# Designing a minibinder for GspM

The target is the type II secretion system protein GspM from the Burkholderia cepacia complex.

Target sequence: QMTEQANEARSLAAAAQGVAPTGIALRDALTSSLSDHGFAAAQVQVVGNGVQIPLKNAAFPAWTQWVDDVRKQFKVQVAEAHATALKEDGQVDLTVVMQPSSANNK

Starting binder: SNFSIDFKIEDVDDEEDTIVEPEPYSNGDTITIEFEIVRGGKRANIKVTIPKNSDDWSLVLERLSYFIRLFLS

Here is the predicted structure of the unmutated complex.
Amino acid sequence: QMTEQANEARSLAAAAQGVAPTGIALRDALTSSLSDHGFAAAQVQVVGNGVQIPLKNAAFPAWTQWVDDVRKQFKVQVAEAHATALKEDGQVDLTVVMQPSSANNK
Amino acid sequence: SNFSIDFKIEDVDDEEDTIVEPEPYSNGDTITIEFEIVRGGKRANIKVTIPKNSDDWSLVLERLSYFIRLFLS
């Protein structure tokens, strides 16, 4: 049970010091961010130091806003993306793989 | 009649910004366009698949533009 509170504190401390979270800390940070952007059902999967996030029937404008926000806030970049347009206007099925930006290490 | 866009993006060192011209091809009822953009120290390999009879080309271009701006900025 302490893992959730410890992970939240670790993510906040890293953000305050400008150190981008990775792995499990990144997953937990992005889970909270997705919920704040209306993607509460999204399940963030750890892949190496990064994450894979499948989203079904997502509103494209909301998703692009979310990507832009987290890219800046957590210093992550997109490594892969797969988008399929759905019949419903503005709706897409998406999978994104994000990883810590190597720009953090320059 | 759905379209899809796929990106694979990697960091690259010491490469000039470039765009390799699109390489379209047909496969059954779809057209696939593959191309590569190097921009800002990243290489994106992009694959767009769209039905041949689609009226969605302007939407494809709009979404592709948003993805490029988001991923390669």
């Amino acid at each position: 049970q302490m893992t959730e509170q410890a992970n939240e504190a670790r993510s906040l401390a890293a953000a305050a010091q400008g150190v981008a979270p990775t792995g499990i800390a990144l997953r937990d940070a992005l889970t909270s961010s997705l919920s704040d952007h209306g993607f509460a059902a999204a399940q963030v999967q750890v892949v190496g130091n990064g994450v894979q996030i499948p989203l079904k029937n997502a509103a494209f404008p909301a998703w692009t806003q979310w990507v832009d926000d987290v890219r800046k806030q957590f210093k992550v970049q997109v490594a892969e993306a797969h988008a399929t347009a759905l019949k419903e206007d503005g709706q897409v099925d998406l999978t994104v793989v994000m990883q810590p930006s190597s720009a953090n290490n320059k | 009649s759905n379209f899809s866009i796929d990106f694979k993006i990697e960091d690259v060192d010491d490469e000039e910004d470039t765009i390799v011209e699109p390489e379209p091809y047909s496969n059954g009822d779809t057209i696939t366009i593959e191309f590569e953009i190097v921009r800002g120290g990243k290489r994106a390999n992009i694959k767009v698949t769209i039905p041949k009879n689609s009226d969605d080309w302007s939407l494809v271009l709009e979404r592709l533009s948003y993805f490029i701006r988001l991923f390669l900025s």

Every structure and binding effect here is a computed estimate, untested by experiment.

## Design 1

Problem: Does the starting binder, our first reference, gain or lose affinity with Phe3→Tyr and Asp11→Tyr?

Solution: It loses predicted affinity heavily. Binder Phe3 originally rests against target Ala85, and binder Asp11 hydrogen-bonds to target Gln77 and Ser102. Tyrosine may be too bulky for that polar site, but the variant cannot be placed reliably, and neither swap is isolated.

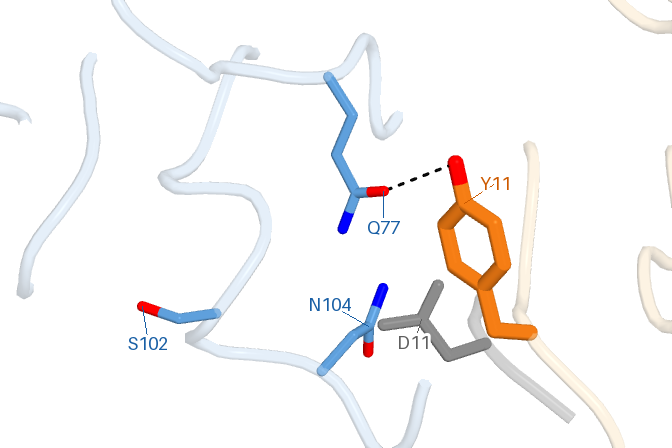
Asp11→Tyr, with the old side chain gray, the new one orange, and target Gln77, Ser102 and Asn104 blue. Dashes in these pictures mark polar contacts in a single prediction; the text counts only contacts that most of the models share.

## Design 2

Problem: Briefly, what do Phe3→Trp and Arg63→His do to binding?

Solution: They impair predicted binding. Tryptophan keeps the backbone hydrogen bond to target Ala85 and reaches target Val92, while histidine, like arginine, touches target Phe60. However, binder Ile9 and Phe71 lose contact with target Val78 and Trp63, respectively, which may outweigh the gain.

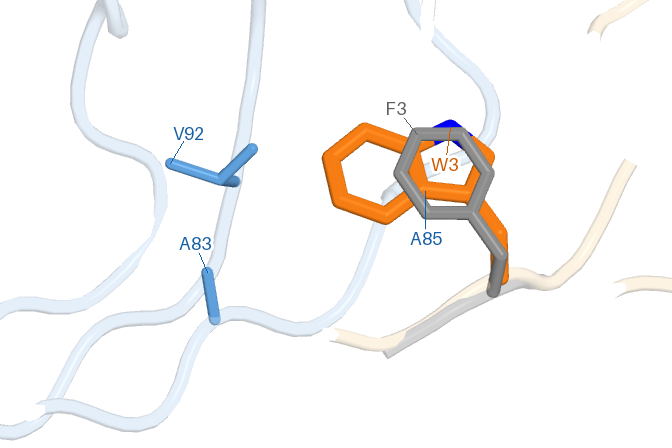
Phe3→Trp beside target Ala83, Ala85 and Val92.

## Design 3

Problem: What would you expect from Ile5→Met, Asp11→Thr and Phe71→Arg?

Solution: Expect much weaker binding, with no dependable model of the complex. In the reference, binder Ile5 pairs with the backbone of target Ala83, and binder Phe71 nestles among target Trp63, Val78 and Ala81. Putting a charge in that hydrophobic patch is plausibly costly, though the other swaps may contribute.

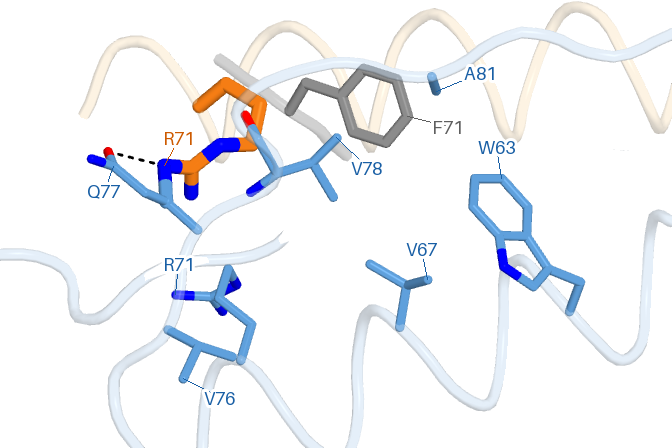
Phe71→Arg among target Trp63, Val78 and Ala81.

## Design 4

Problem: How do Lys42→Arg and Leu70→Ala alter the interaction?

Solution: The predicted interaction is greatly diminished. Binder Lys42 normally hydrogen-bonds to target Gln77, and binder Leu70 covers target Thr64 and Asp68. Alanine may leave that helix surface underpacked, but there is no trustworthy arrangement in which to check.

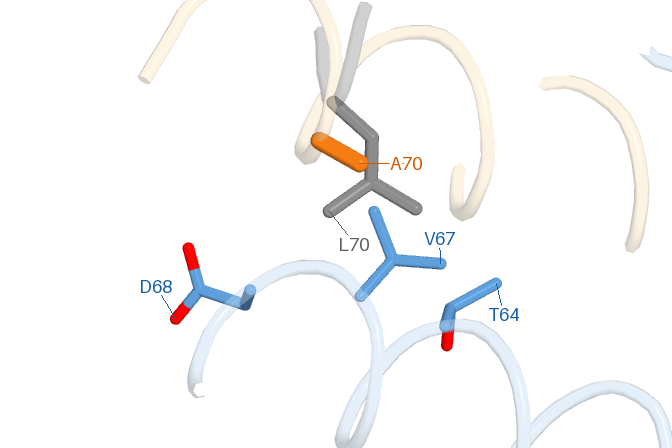
Leu70→Ala beside target Thr64, Val67 and Asp68.

## Design 5

Problem: Should we expect Phe3→Asn and Phe67→Tyr to leave binding intact, or change it?

Solution: Expect a large change for the worse, leaving the binder's placement uncertain. Asparagine removes the ring lying against target Ala85, while tyrosine adds a hydroxyl to the ring facing target Phe60, Trp63 and Ala83. Both make nonpolar contacts more polar, and we cannot separate their effects.

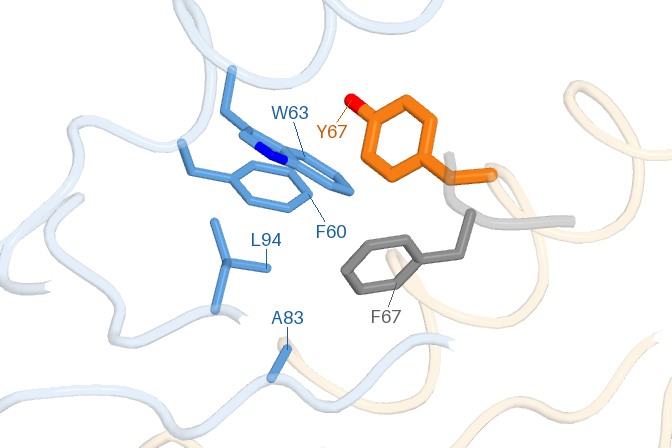
Phe67→Tyr, overlaid on the reference pose, near target Phe60, Trp63 and Ala83.

## Design 6

Problem: How would you characterise the impact of Asp6→Leu and Phe67→Tyr on the bound state?

Solution: The modelled bound state is severely destabilised, and no convincing arrangement emerges. Leucine cannot reproduce the side-chain hydrogen bond from binder Asp6 to target His82. The tyrosine also appears in Design 5, but each time its companion swap could be responsible.

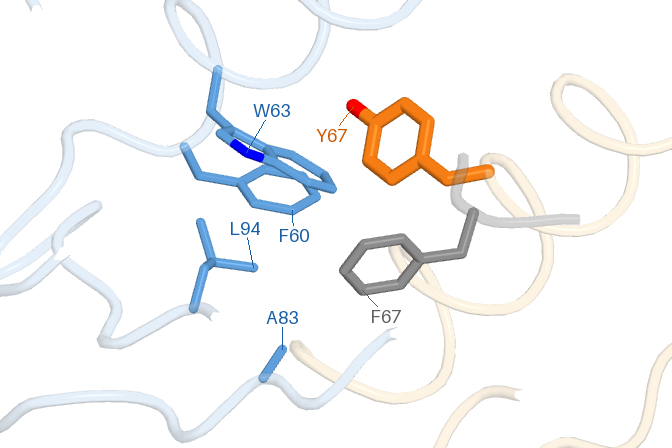
Phe67→Tyr, superimposed on the reference pose, with target Phe60, Trp63, Ala83 and Leu94.

## Design 7

Problem: Does the binder gain or lose affinity with Ser4→Thr and Arg63→Val?

Solution: It gains predicted affinity and becomes the reference. The two positions still touch target Thr84 and Phe60, respectively. Binder Phe7 now reaches target Val78, and binder Tyr66 meets target Trp63 and hydrogen-bonds to target Asp68. Meanwhile, binder Ile9 leaves target Val78, and binder Asp11 loses both hydrogen bonds. Threonine's preference for strands may help, as may a compact nonpolar valine against an aromatic ring.

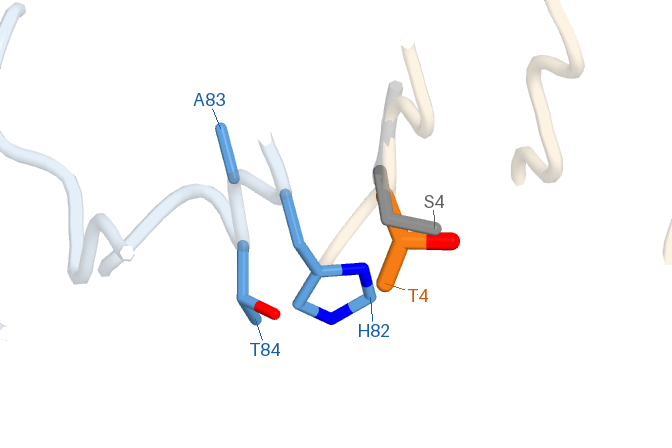
Ser4→Thr alongside target His82, Ala83 and Thr84.

## Design 8

Problem: In brief, how do Phe67→Tyr and Leu70→Met affect binding?

Solution: They have little predicted effect, so the reference stays. Tyrosine trades packing against target Trp63 for a hydrogen bond to it, and methionine keeps leucine's current partners, target Arg71 and Val78. Binder Tyr67 is thus tolerated here, which cautions against blaming it alone for Designs 5 and 6.

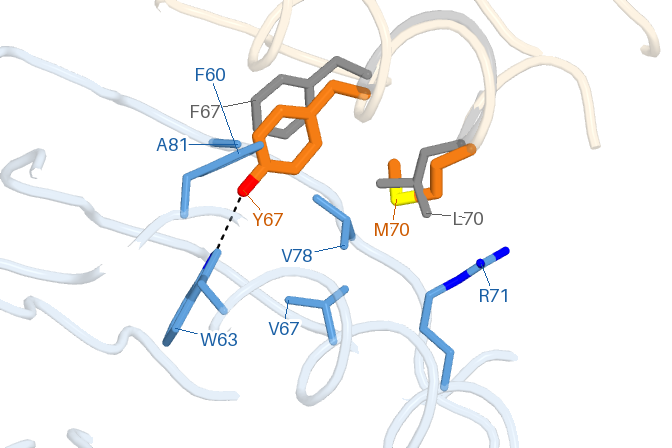
Phe67→Tyr and Leu70→Met facing target Phe60, Trp63, Arg71 and Val78.

## Design 9

Problem: What would you expect if we applied Phe3→Ile and Ile9→Val?

Solution: Expect stronger binding, and both swaps join the reference. The backbone hydrogen bonds to target Ala85 and Ala79 persist, although binder residue 3 stops packing against Ala85. Smaller, β-branched side chains may suit this extended pairing, but no new contact explains the gain.

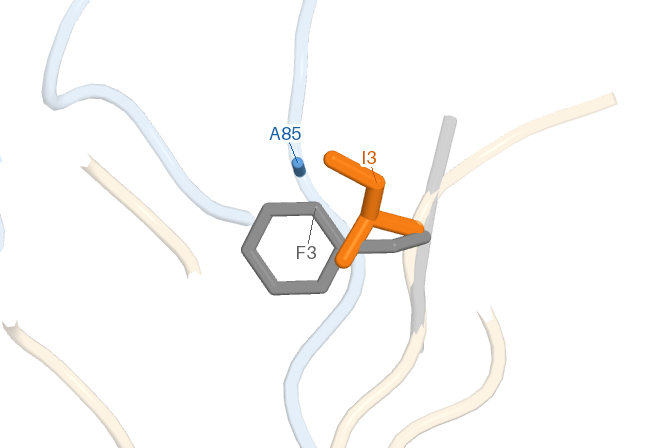
Phe3→Ile next to target Ala85.

## Design 10

Problem: How do Ile5→Leu and Phe7→Leu alter the interaction?

Solution: The computed interaction is diminished. Backbone pairing survives, but binder residue 5 loses its packing against target Ala83, and binder residue 7 no longer reaches target Val78. Leucine lacks both isoleucine's β-branching and phenylalanine's reach, so it may fill these sites less well.

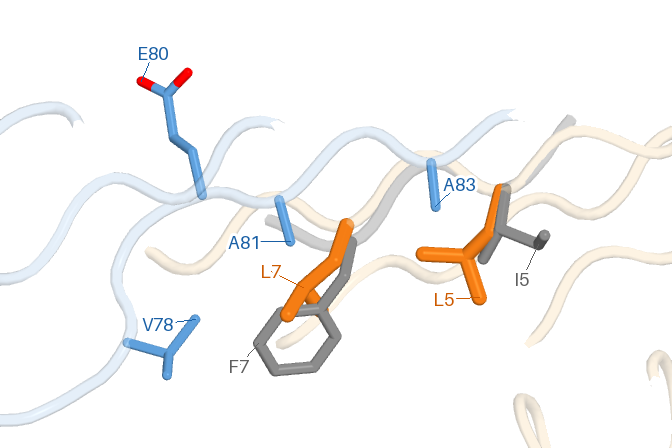
Ile5→Leu and Phe7→Leu opposite target Val78, Ala81 and Ala83.

## Design 11

Problem: Should Ile3→Trp and Gly41→Asp leave binding intact, or change it?

Solution: They leave predicted binding about intact and are not kept. Tryptophan adds packing against target Ala85 and Val92, while binder residue 41 has no stable partner either way. Binder Glu62 and Tyr66 lose contact with target Phe60, perhaps cancelling the benefit.

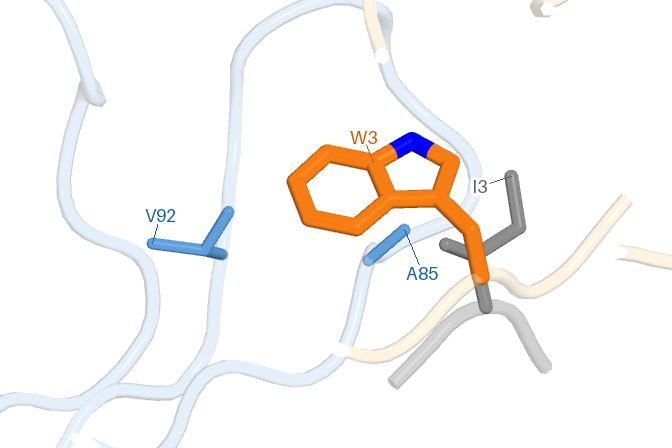
Ile3→Trp beside target Ala85 and Val92.

## Design 12

Problem: How would you characterise the bound state after Asn2→Gly, Glu15→Lys and Ile19→Ser?

Solution: It is predicted to be destabilised. Glycine gives up binder Asn2's contact with target Thr84, although binder Ser1 gains a hydrogen bond to target Ala85. The other two positions have no lasting target contact, so any contribution is probably indirect, through charge or folding.

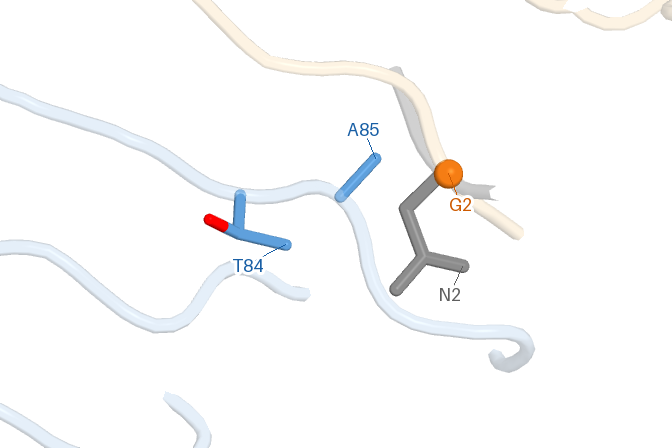
Asn2→Gly near target Thr84 and Ala85.

## Design 13

Problem: Is affinity gained or lost with Asn2→Phe and Tyr66→Phe?

Solution: Neither; predicted affinity is about the same, and the reference stands. Binder residue 2 still touches target Thr84. Without its hydroxyl, binder residue 66 loses hydrogen bonds to target Thr64 and Asp68, but stays against target Phe60, Trp63 and Thr64 and adds target Val67. Extra packing may compensate.

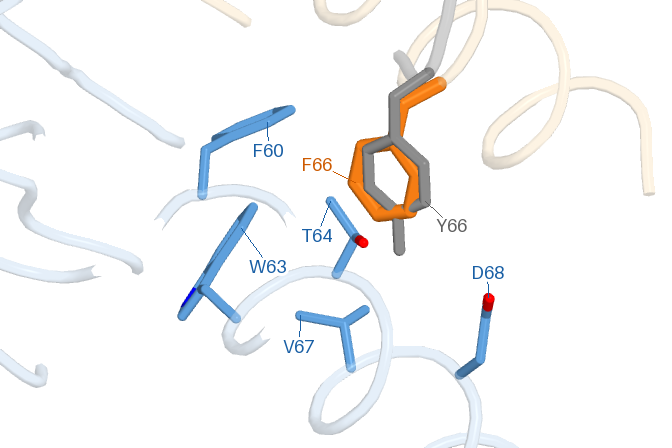
Tyr66→Phe among target Phe60, Trp63, Thr64, Val67 and Asp68.

## Design 14

Problem: Briefly, what do Ile3→Leu and Leu59→Ile mean for binding?

Solution: No appreciable effect is predicted, and neither is kept. Binder Leu3 retains the backbone bond to target Ala85. That alanine loses contact with binder residue 59 but gains a hydrogen bond from binder Asn2. Some packing against target Phe60 and Trp63 also disappears, without evident net cost.

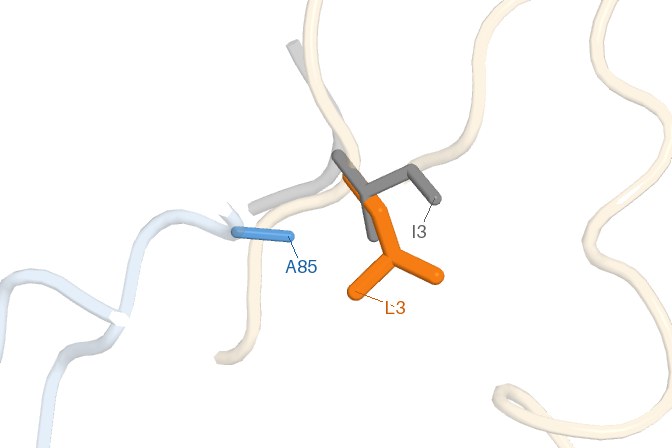
Ile3→Leu next to target Ala85.

## Design 15

Problem: What would you expect from Val9→Ile and Tyr66→Arg?

Solution: Expect much weaker binding. Isoleucine touches target Val78, while binder Phe7 loses that contact. Arginine still meets target Phe60 and Thr64, but lacks tyrosine's packing against target Trp63 and its hydrogen bond to target Asp68. Since phenylalanine is tolerated here, the missing ring may matter, although this design also reverses a swap from Design 9.

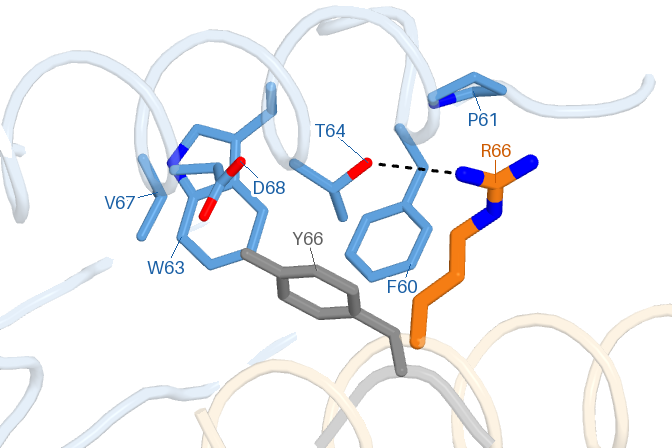
Tyr66→Arg facing target Phe60, Trp63, Thr64 and Asp68.

## Design 16

Problem: How do Asp11→Glu, Glu21→Thr and Val48→Ala alter the interaction?

Solution: The predicted interaction is enhanced, and all three are kept. None of these positions consistently touches the target before or after, so the effect seems indirect. Binder Ile3 and Tyr66 gain packing against target Ala85 and Asp68, respectively, and binder Lys42 hydrogen-bonds to target Gln77, while binder Phe67 leaves target Phe60.

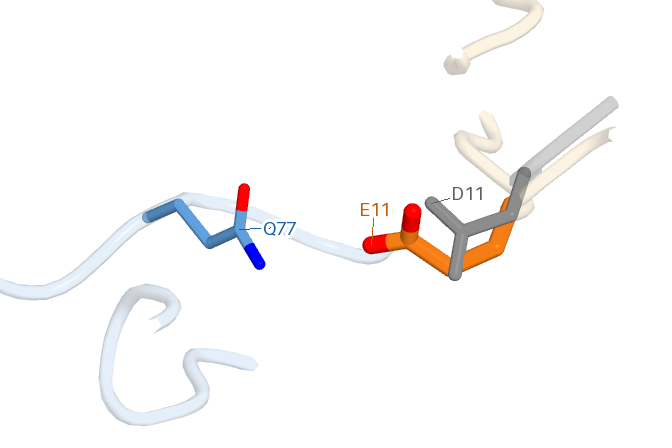
Asp11→Glu near target Gln77.

## What GspM wants from a binder

Design 16 is best overall, with far better predicted binding than the start: SNITIDFKVEEVDDEEDTIVTPEPYSNGDTITIEFEIVRGGKRANIKATIPKNSDDWSLVLEVLSYFIRLFLS

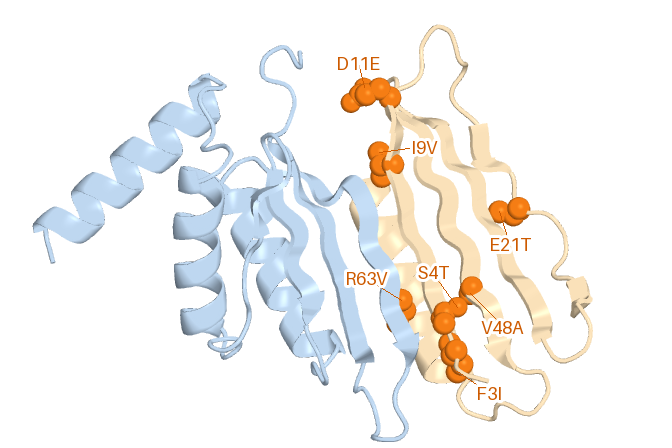
The final complex, with the target pale blue, the binder pale orange, and side chains that differ from the start as orange spheres.

The predictions favor backbone pairing between binder positions 3, 5, 7 and 9 and target Ala85, Ala83, Ala81 and Ala79. The preferred binder strand combines β-branched Ile3, Thr4, Ile5 and Val9 with aromatic Phe7, which reaches target Val78. Binder Asp6 and Lys42 supply hydrogen bonds to target His82 and Gln77.

Against the target's helix, they favor a largely hydrophobic binder face: compact Val63, aromatic rings at 66 and 67, and leucine or methionine at 70.

Because swaps always come in groups, the cautions are inferences. The predictions discourage arginine at binder positions 66 and 71, alanine at 70, and leucine at 5, 6 and 7, and they show no advantage for a bulky tryptophan at 3.